Q: How does a nanobody grip a site where exposed aromatic rings and prolines lie beside acidic and basic side chains? The target is an acylphosphatase from rosids.

Target sequence: MATPQASGDSSQPSQAKTVRVVIKGRVQGVFYRNWTIENATQLGLKGWVRNRRDGSVEALFSGSPDSVQEMEQRCRRGPPAAMVTGLQVFPSNEDPGTGFERKPTV

Starting nanobody: EVQLVESGGGLVQPGGSLTLSCAASGFTFRSYLMAWYRQAPGKKRELVAYIFASGSANYMKSVKGRFTISRDNAKNSVYLQMNSLRAEDTAVYYCAAQNLEDGTKYWGQGTLVTVSS

The two are predicted to dock like this:
Amino acid sequence: MATPQASGDSSQPSQAKTVRVVIKGRVQGVFYRNWTIENATQLGLKGWVRNRRDGSVEALFSGSPDSVQEMEQRCRRGPPAAMVTGLQVFPSNEDPGTGFERKPTV
Amino acid sequence: EVQLVESGGGLVQPGGSLTLSCAASGFTFRSYLMAWYRQAPGKKRELVAYIFASGSANYMKSVKGRFTISRDNAKNSVYLQMNSLRAEDTAVYYCAAQNLEDGTKYWGQGTLVTVSS
């Protein structure tokens, strides 16, 4: 009747990519965090975003590699009135949590 | 063909109110962040406010508390309610749309708001 231990290959191995991003430029006071939350939510990403006291914005993005790559490209443009002068991407193993949240300034 | 058509500009007394409208066509409205910019005589065009399809809105400090941006996704329209108007709010106001995925930006032709006694 049924195949008992059908070790059926998962037809799409689910492999989340997680990155930490540091965004530099005129990126605070331009609603970068609100913009990031909206975009990350649209792309189905988990993680967080926060301001840093050095004037940069930092974020963690976790999800499909395509969605993470798309989020990185959006961050290079940023919201209206932002001027992004640098974006550094670091691989990460941090637990992204279950949603996308705003974290306190550090 | 993409069109952004502003209306509602005019002459208003200080302390008065005005509502600007922008009708959009030719693109998938829900895929765009909508914004109002303004340009006063002799000055650079500046962002006033923007709003996501979700209704989440952001305002520059000079207008926060006096201006309200809203959008009606069913009518492909965005609005700017301007209250407590001041002489420094005199400008041509432009509707703009920005695609979230590729950054494509469209501009309207502008509507003049004059705040004067």

A: It has to cover nonpolar surface while giving partners to the polar groups it cuts off from water. Every structure and outcome here comes from computation, with no experimental test. Numbering is sequential along each chain, not by an antibody scheme.

Q: The first candidate makes the edit L100P in the binder's CDR3 loop. What happens?

A: The start has no reliably modelled placement, so Leu100 has no assignable partners. The candidate is predicted to bind more weakly, and the start remains the running best. Its placement is also uncertain, so contacts cannot explain the loss.

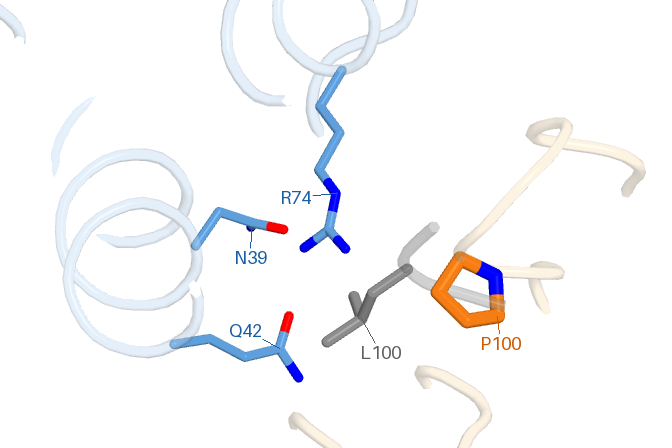
L100P, with the old side chain gray, the new one orange, and target Asn39, Gln42 and Arg74 blue. In every panel, a dashed line is a polar contact in that particular model; only those that persist from model to model count as bonds in the text.

Q: What about E101S, next door, where Glu101 likewise has no defined partners?

A: This edit is predicted to strengthen binding greatly and is carried forward. Ser101 hydrogen-bonds to target Glu70 and Arg74 and makes a backbone hydrogen bond with target Arg77. A small hydroxyl that both donates and accepts probably suits these mixed charges, whereas glutamate may be repelled by Glu70.

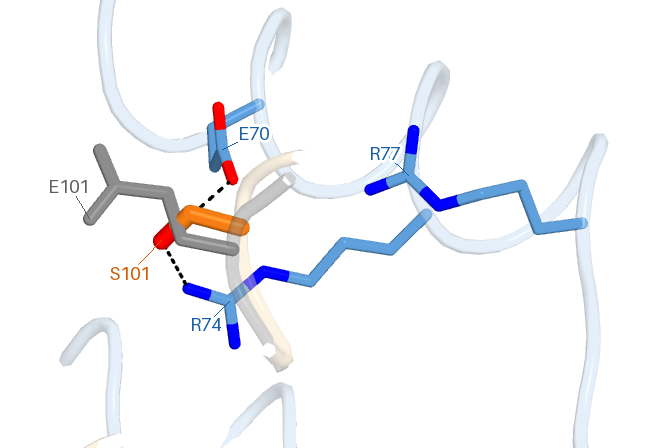
E101S with target Glu70, Arg74 and Arg77.

Q: And S56N, in CDR2?

A: Ser56 only grazes target Glu38. Predicted binding is about the same, so serine stays. Asparagine makes equally slight contact, suggesting that neither contributes much.

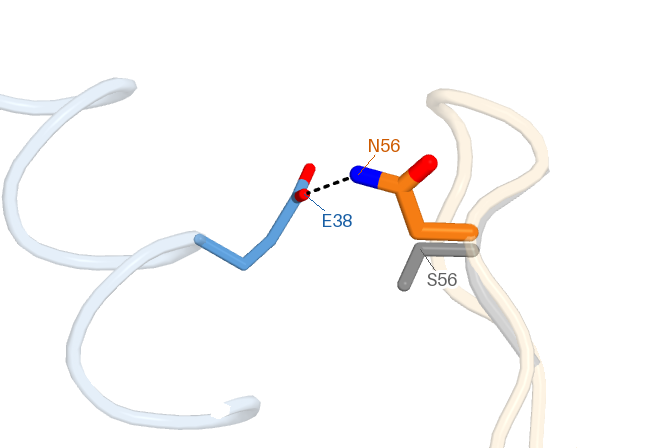
S56N beside target Glu38.

Q: What does S101V do to the binder's links with target Glu70, Arg74 and Arg77?

A: The candidate is predicted to bind far more weakly than the running best, and it can no longer be placed reliably. Valine's branched side chain cannot hydrogen-bond, which probably leaves those charged groups poorly satisfied.

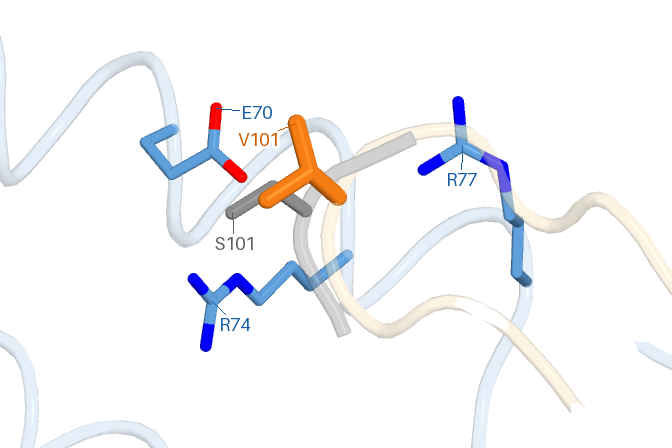
S101V with target Glu70, Arg74 and Arg77.

Q: F52Y adds a hydroxyl to a CDR2 ring. How does that fare?

A: Phe52 rests against target Trp35 and Glu38. The edit is predicted to weaken binding sharply, with no dependable binding geometry remaining. The hydroxyl may crowd the target helix or be buried without a partner.

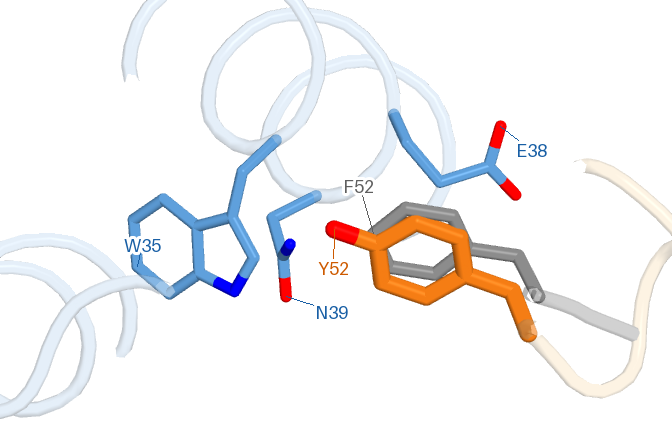
F52Y with target Trp35, Glu38 and Asn39.

Q: What about L100Q, back in CDR3?

A: In the running best, Leu100 makes backbone hydrogen bonds with target Arg74 and Arg77. The candidate is predicted to bind more tightly and becomes the running best. Gln100 keeps the Arg77 bond, lies against Arg74 and hydrogen-bonds to target Trp35. Its amide likely helps by offering a polar partner that leucine cannot.

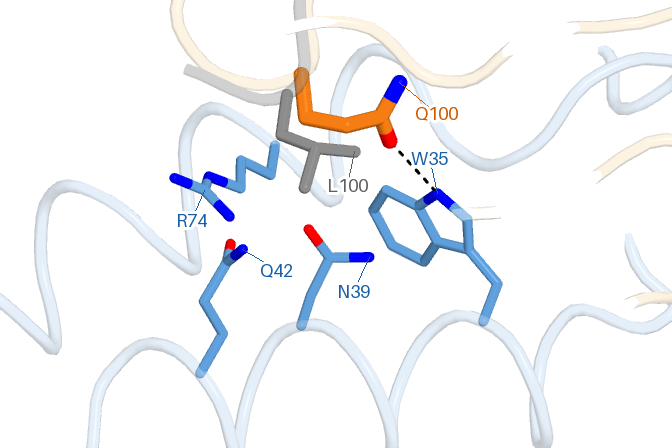
L100Q with target Trp35, Asn39, Gln42 and Arg74.

Q: How does S54Y, in CDR2, compare with that?

A: Ser54 hydrogen-bonds to target Glu38. With tyrosine, the nanobody is predicted to bind much more weakly. The ring leans on target Gln42 and the Glu38 bond disappears, apparently a poor trade.

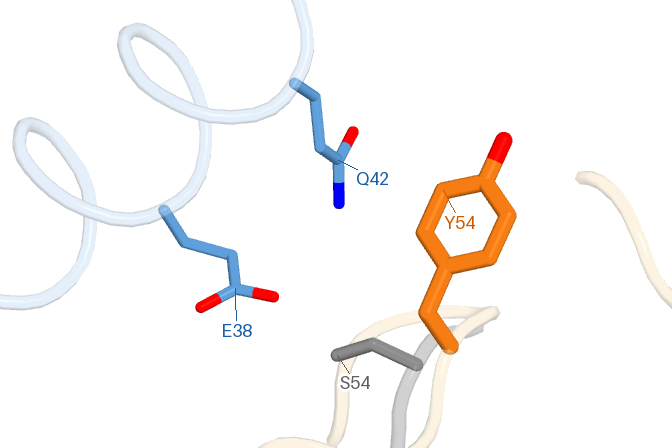
S54Y with target Glu38 and Gln42.

Q: And Q100P, replacing the glutamine that meets target Trp35, Arg74 and Arg77?

A: It is predicted to weaken binding greatly. Pro100 makes just a backbone hydrogen bond with Arg74, and binder Ser101 loses its bond to target Glu70. Besides removing the amide, proline probably constrains the loop enough to misalign its neighbor.

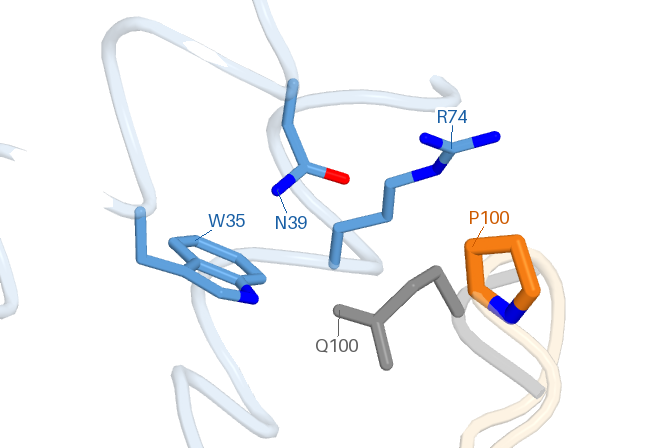
Q100P with target Trp35, Asn39 and Arg74.

Q: Y50F takes a hydroxyl off a CDR2 ring. What follows?

A: Tyr50 sits against Pro80 in a target loop. The edit is predicted to strengthen binding, and it joins E101S and L100Q in the running best. Phe50 contacts both Pro80 and target Phe31, so a wholly nonpolar ring seems to settle better into this hydrophobic patch.

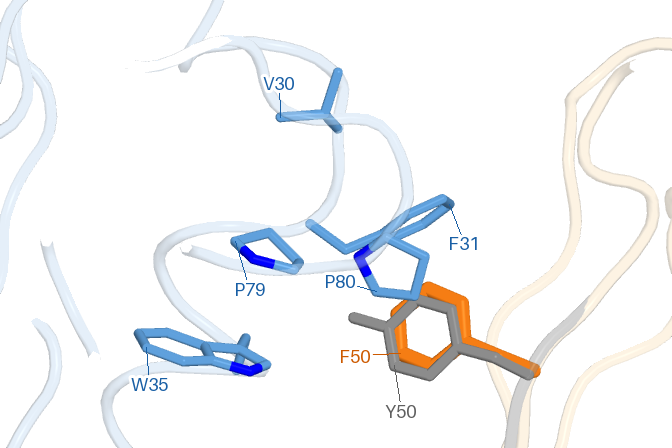
Y50F with target Val30, Phe31, Trp35, Pro79 and Pro80.

Q: What if F50M swaps that ring, against target Phe31 and Pro80, for a flexible chain?

A: The candidate is predicted to bind more weakly. Met50 touches the same pair, but its surroundings shift. Binder Leu47 moves from Pro80 to Phe31, and binder Ser56 gains a hydrogen bond to target Glu38. Binder Asn58 and Ser101 lose theirs to target Asn34 and Glu70, respectively. The rigid ring may hold the wider interface in register.

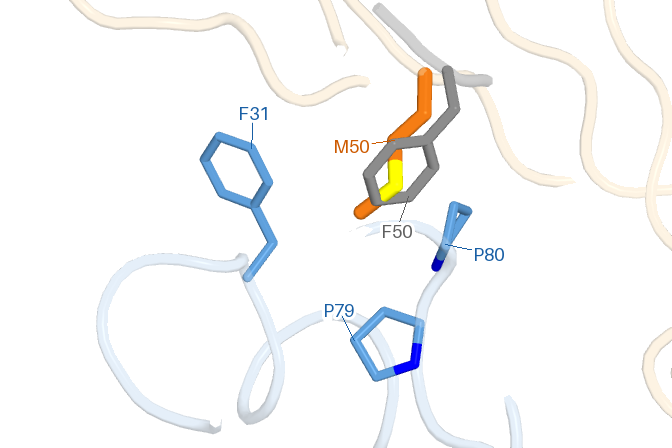
F50M with target Phe31, Pro79 and Pro80.

Q: What does G103D do in CDR3?

A: Gly103 only brushes target Arg77. Aspartate is predicted to weaken binding severely, and no trustworthy placement emerges despite the nearby positive charge. The loop may need glycine's small size or backbone freedom, though the contacts do not settle this.

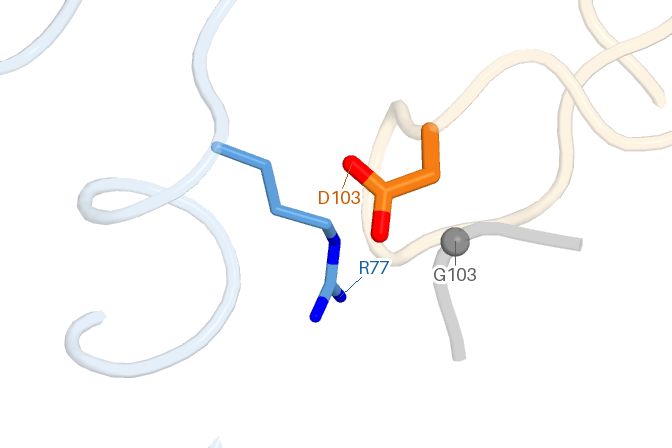
G103D laid onto the earlier design's pose, with target Arg77.

Q: And S54D, at the serine that bonds to target Glu38?

A: This candidate is predicted to bind far more weakly, and its position on the target becomes uncertain. A likely cause is that a hydrogen-bond donor gives way to a negative charge facing another carboxylate.

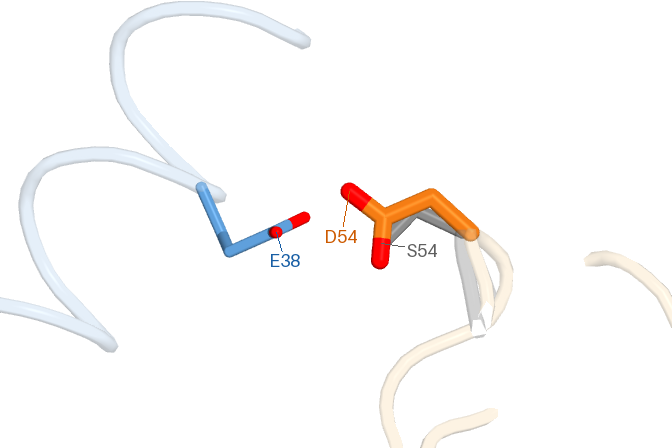
S54D laid onto the earlier design's pose, with target Glu38.

Q: How does S54Y fare now that the binder carries Phe50?

A: Ser54 still bonds to target Glu38 in the running best, and the edit is again predicted to weaken binding. Tyr54 meets target Gln42 instead, which seems not to repay the lost bond in either background.

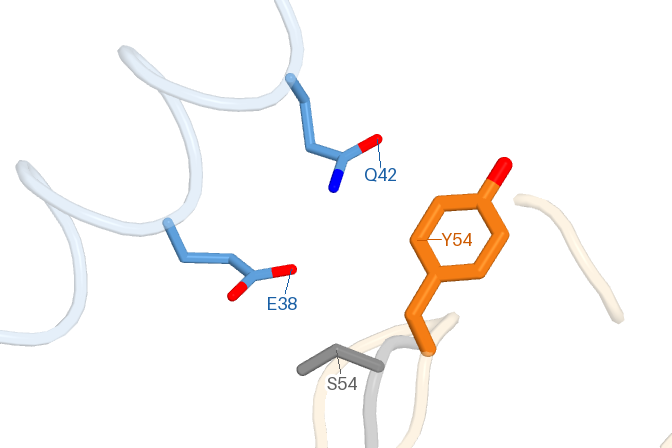
S54Y with target Glu38 and Gln42.

Q: What about S54T at the same serine?

A: Predicted binding hardly changes, and serine is retained. Threonine preserves the hydrogen bond to target Glu38, and its extra methyl group appears to be tolerated.

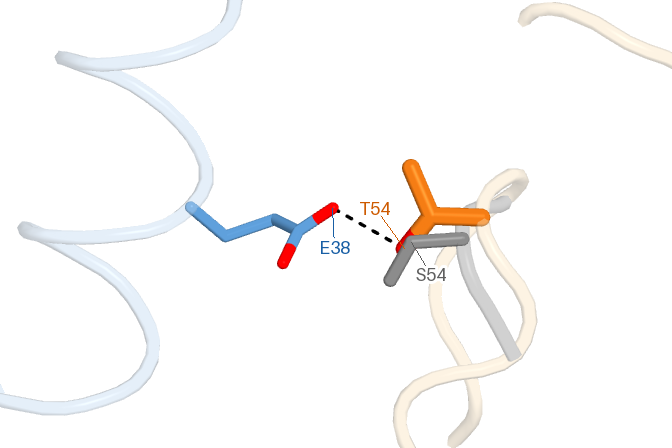
S54T beside target Glu38.

Q: D102S removes a charge from CDR3. What is the effect?

A: Asp102 has only glancing contact with target Arg77. The candidate is predicted to bind about as tightly, and aspartate stays. Ser102 is just as peripheral, suggesting that the charge adds little here.

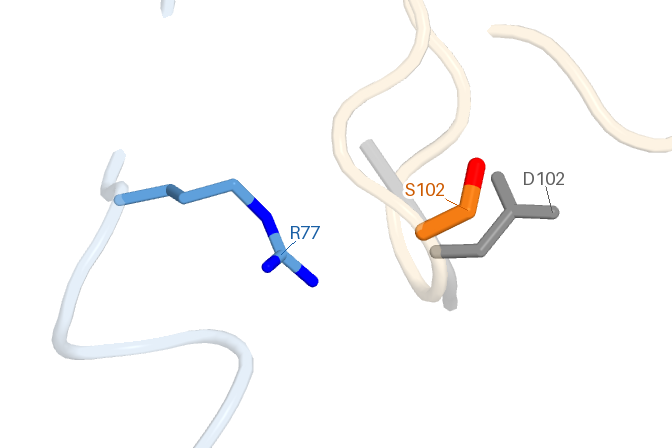
D102S beside target Arg77.

Q: And F52L, replacing the ring that lies on target Trp35 and Glu38?

A: Binding is predicted to stay much the same, so the running best keeps Phe52. Leucine covers the same residues, while binder Ala53 and Ser54 gain backbone hydrogen bonds with Glu38. Given the tyrosine result, nonpolar fit seems to matter more than aromaticity.

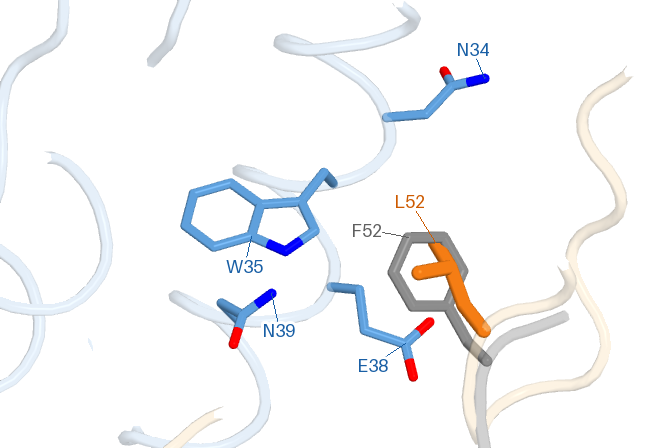
F52L with target Asn34, Trp35, Glu38 and Asn39.

Q: What happens with S54W, where serine bonds to target Glu38?

A: Predicted binding is roughly unchanged, and the edit is not kept. Trp54 hydrogen-bonds to Glu38 and presses against it and target Asn39 and Gln42, so bulk alone cannot explain the tyrosine results. Binder Leu47 gains contact with target Phe31, and binder Ser56 and Gln100 gain hydrogen bonds to Glu38 and Asn39, respectively. However, binder Gln100 and Ser101 lose their backbone bonds with target Arg77, and Ser101 loses target Arg74. The gains and losses plausibly cancel.

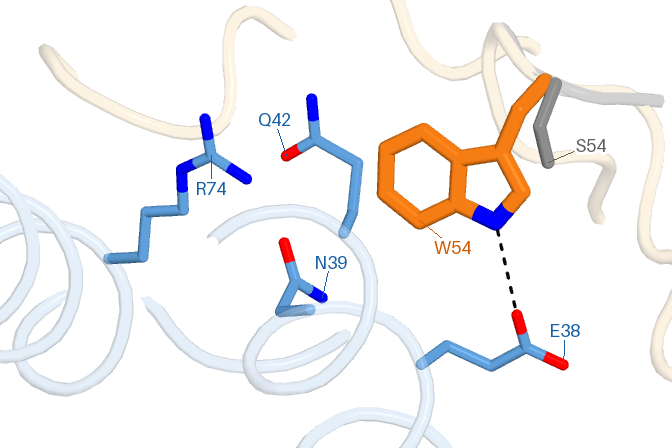
S54W with the old binder laid onto the new pose, showing target Glu38, Asn39, Gln42 and Arg74.

Q: What about S101N, at the serine linking target Glu70, Arg74 and Arg77?

A: That edit is predicted to weaken binding greatly. Asn101 keeps the bonds to both arginines but misses Glu70. Binder Gln100 also loses its contacts with target Trp35 and Arg74, and binder Leu47 leaves target Pro80. Polarity alone seems insufficient, perhaps because the larger amide displaces the loop.

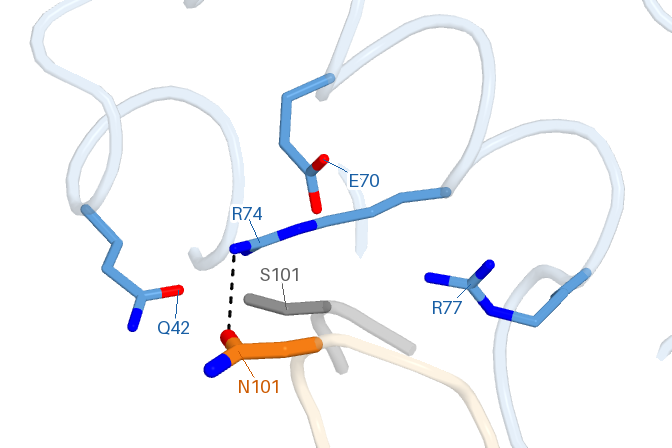
S101N with target Gln42, Glu70, Arg74 and Arg77.

Q: Which candidate ranks highest overall?

A: The one combining Y50F, L100Q and E101S. It is predicted to bind far more tightly than the start, with a confidently modelled interface.

Its sequence: EVQLVESGGGLVQPGGSLTLSCAASGFTFRSYLMAWYRQAPGKKRELVAFIFASGSANYMKSVKGRFTISRDNAKNSVYLQMNSLRAEDTAVYYCAAQNQSDGTKYWGQGTLVTVSS

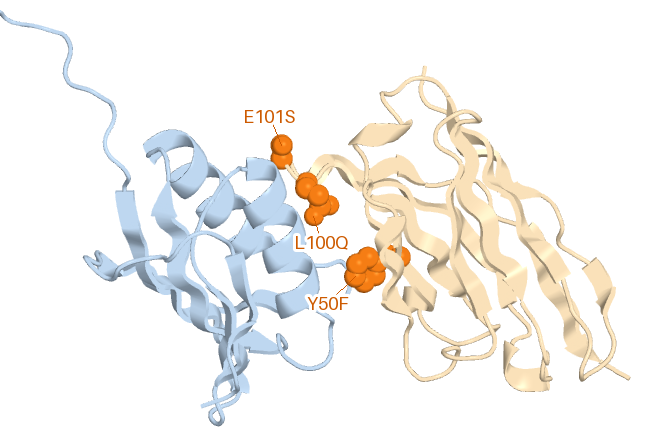
The whole final complex, with the target pale blue, the binder pale orange, and side chains that differ from the start as orange spheres.

Q: What does this target want from a binder?

A: The predictions favor nonpolar packing beside precisely fitted hydrogen bonds. Binder Phe50 covers target Phe31 and Pro80, where it does better than tyrosine or methionine. Leu33 in CDR1 and framework Leu47 also meet Pro80, while binder Asn58 touches Phe31 and bonds to target Asn34. Binder position 52 suits phenylalanine or leucine against target Trp35 and Glu38, and position 54 suits a donor that reaches Glu38, as serine, threonine and tryptophan do.

In CDR3, they favor Gln100 to reach target Trp35, the small Ser101 to link target Glu70, Arg74 and Arg77, and a retained Gly103. Binder positions 56 and 102 tolerate the edits tried. The predictions argue against proline at 100, glutamate, valine or asparagine at 101, tyrosine at 52 or 54, and aspartate at 54 or 103.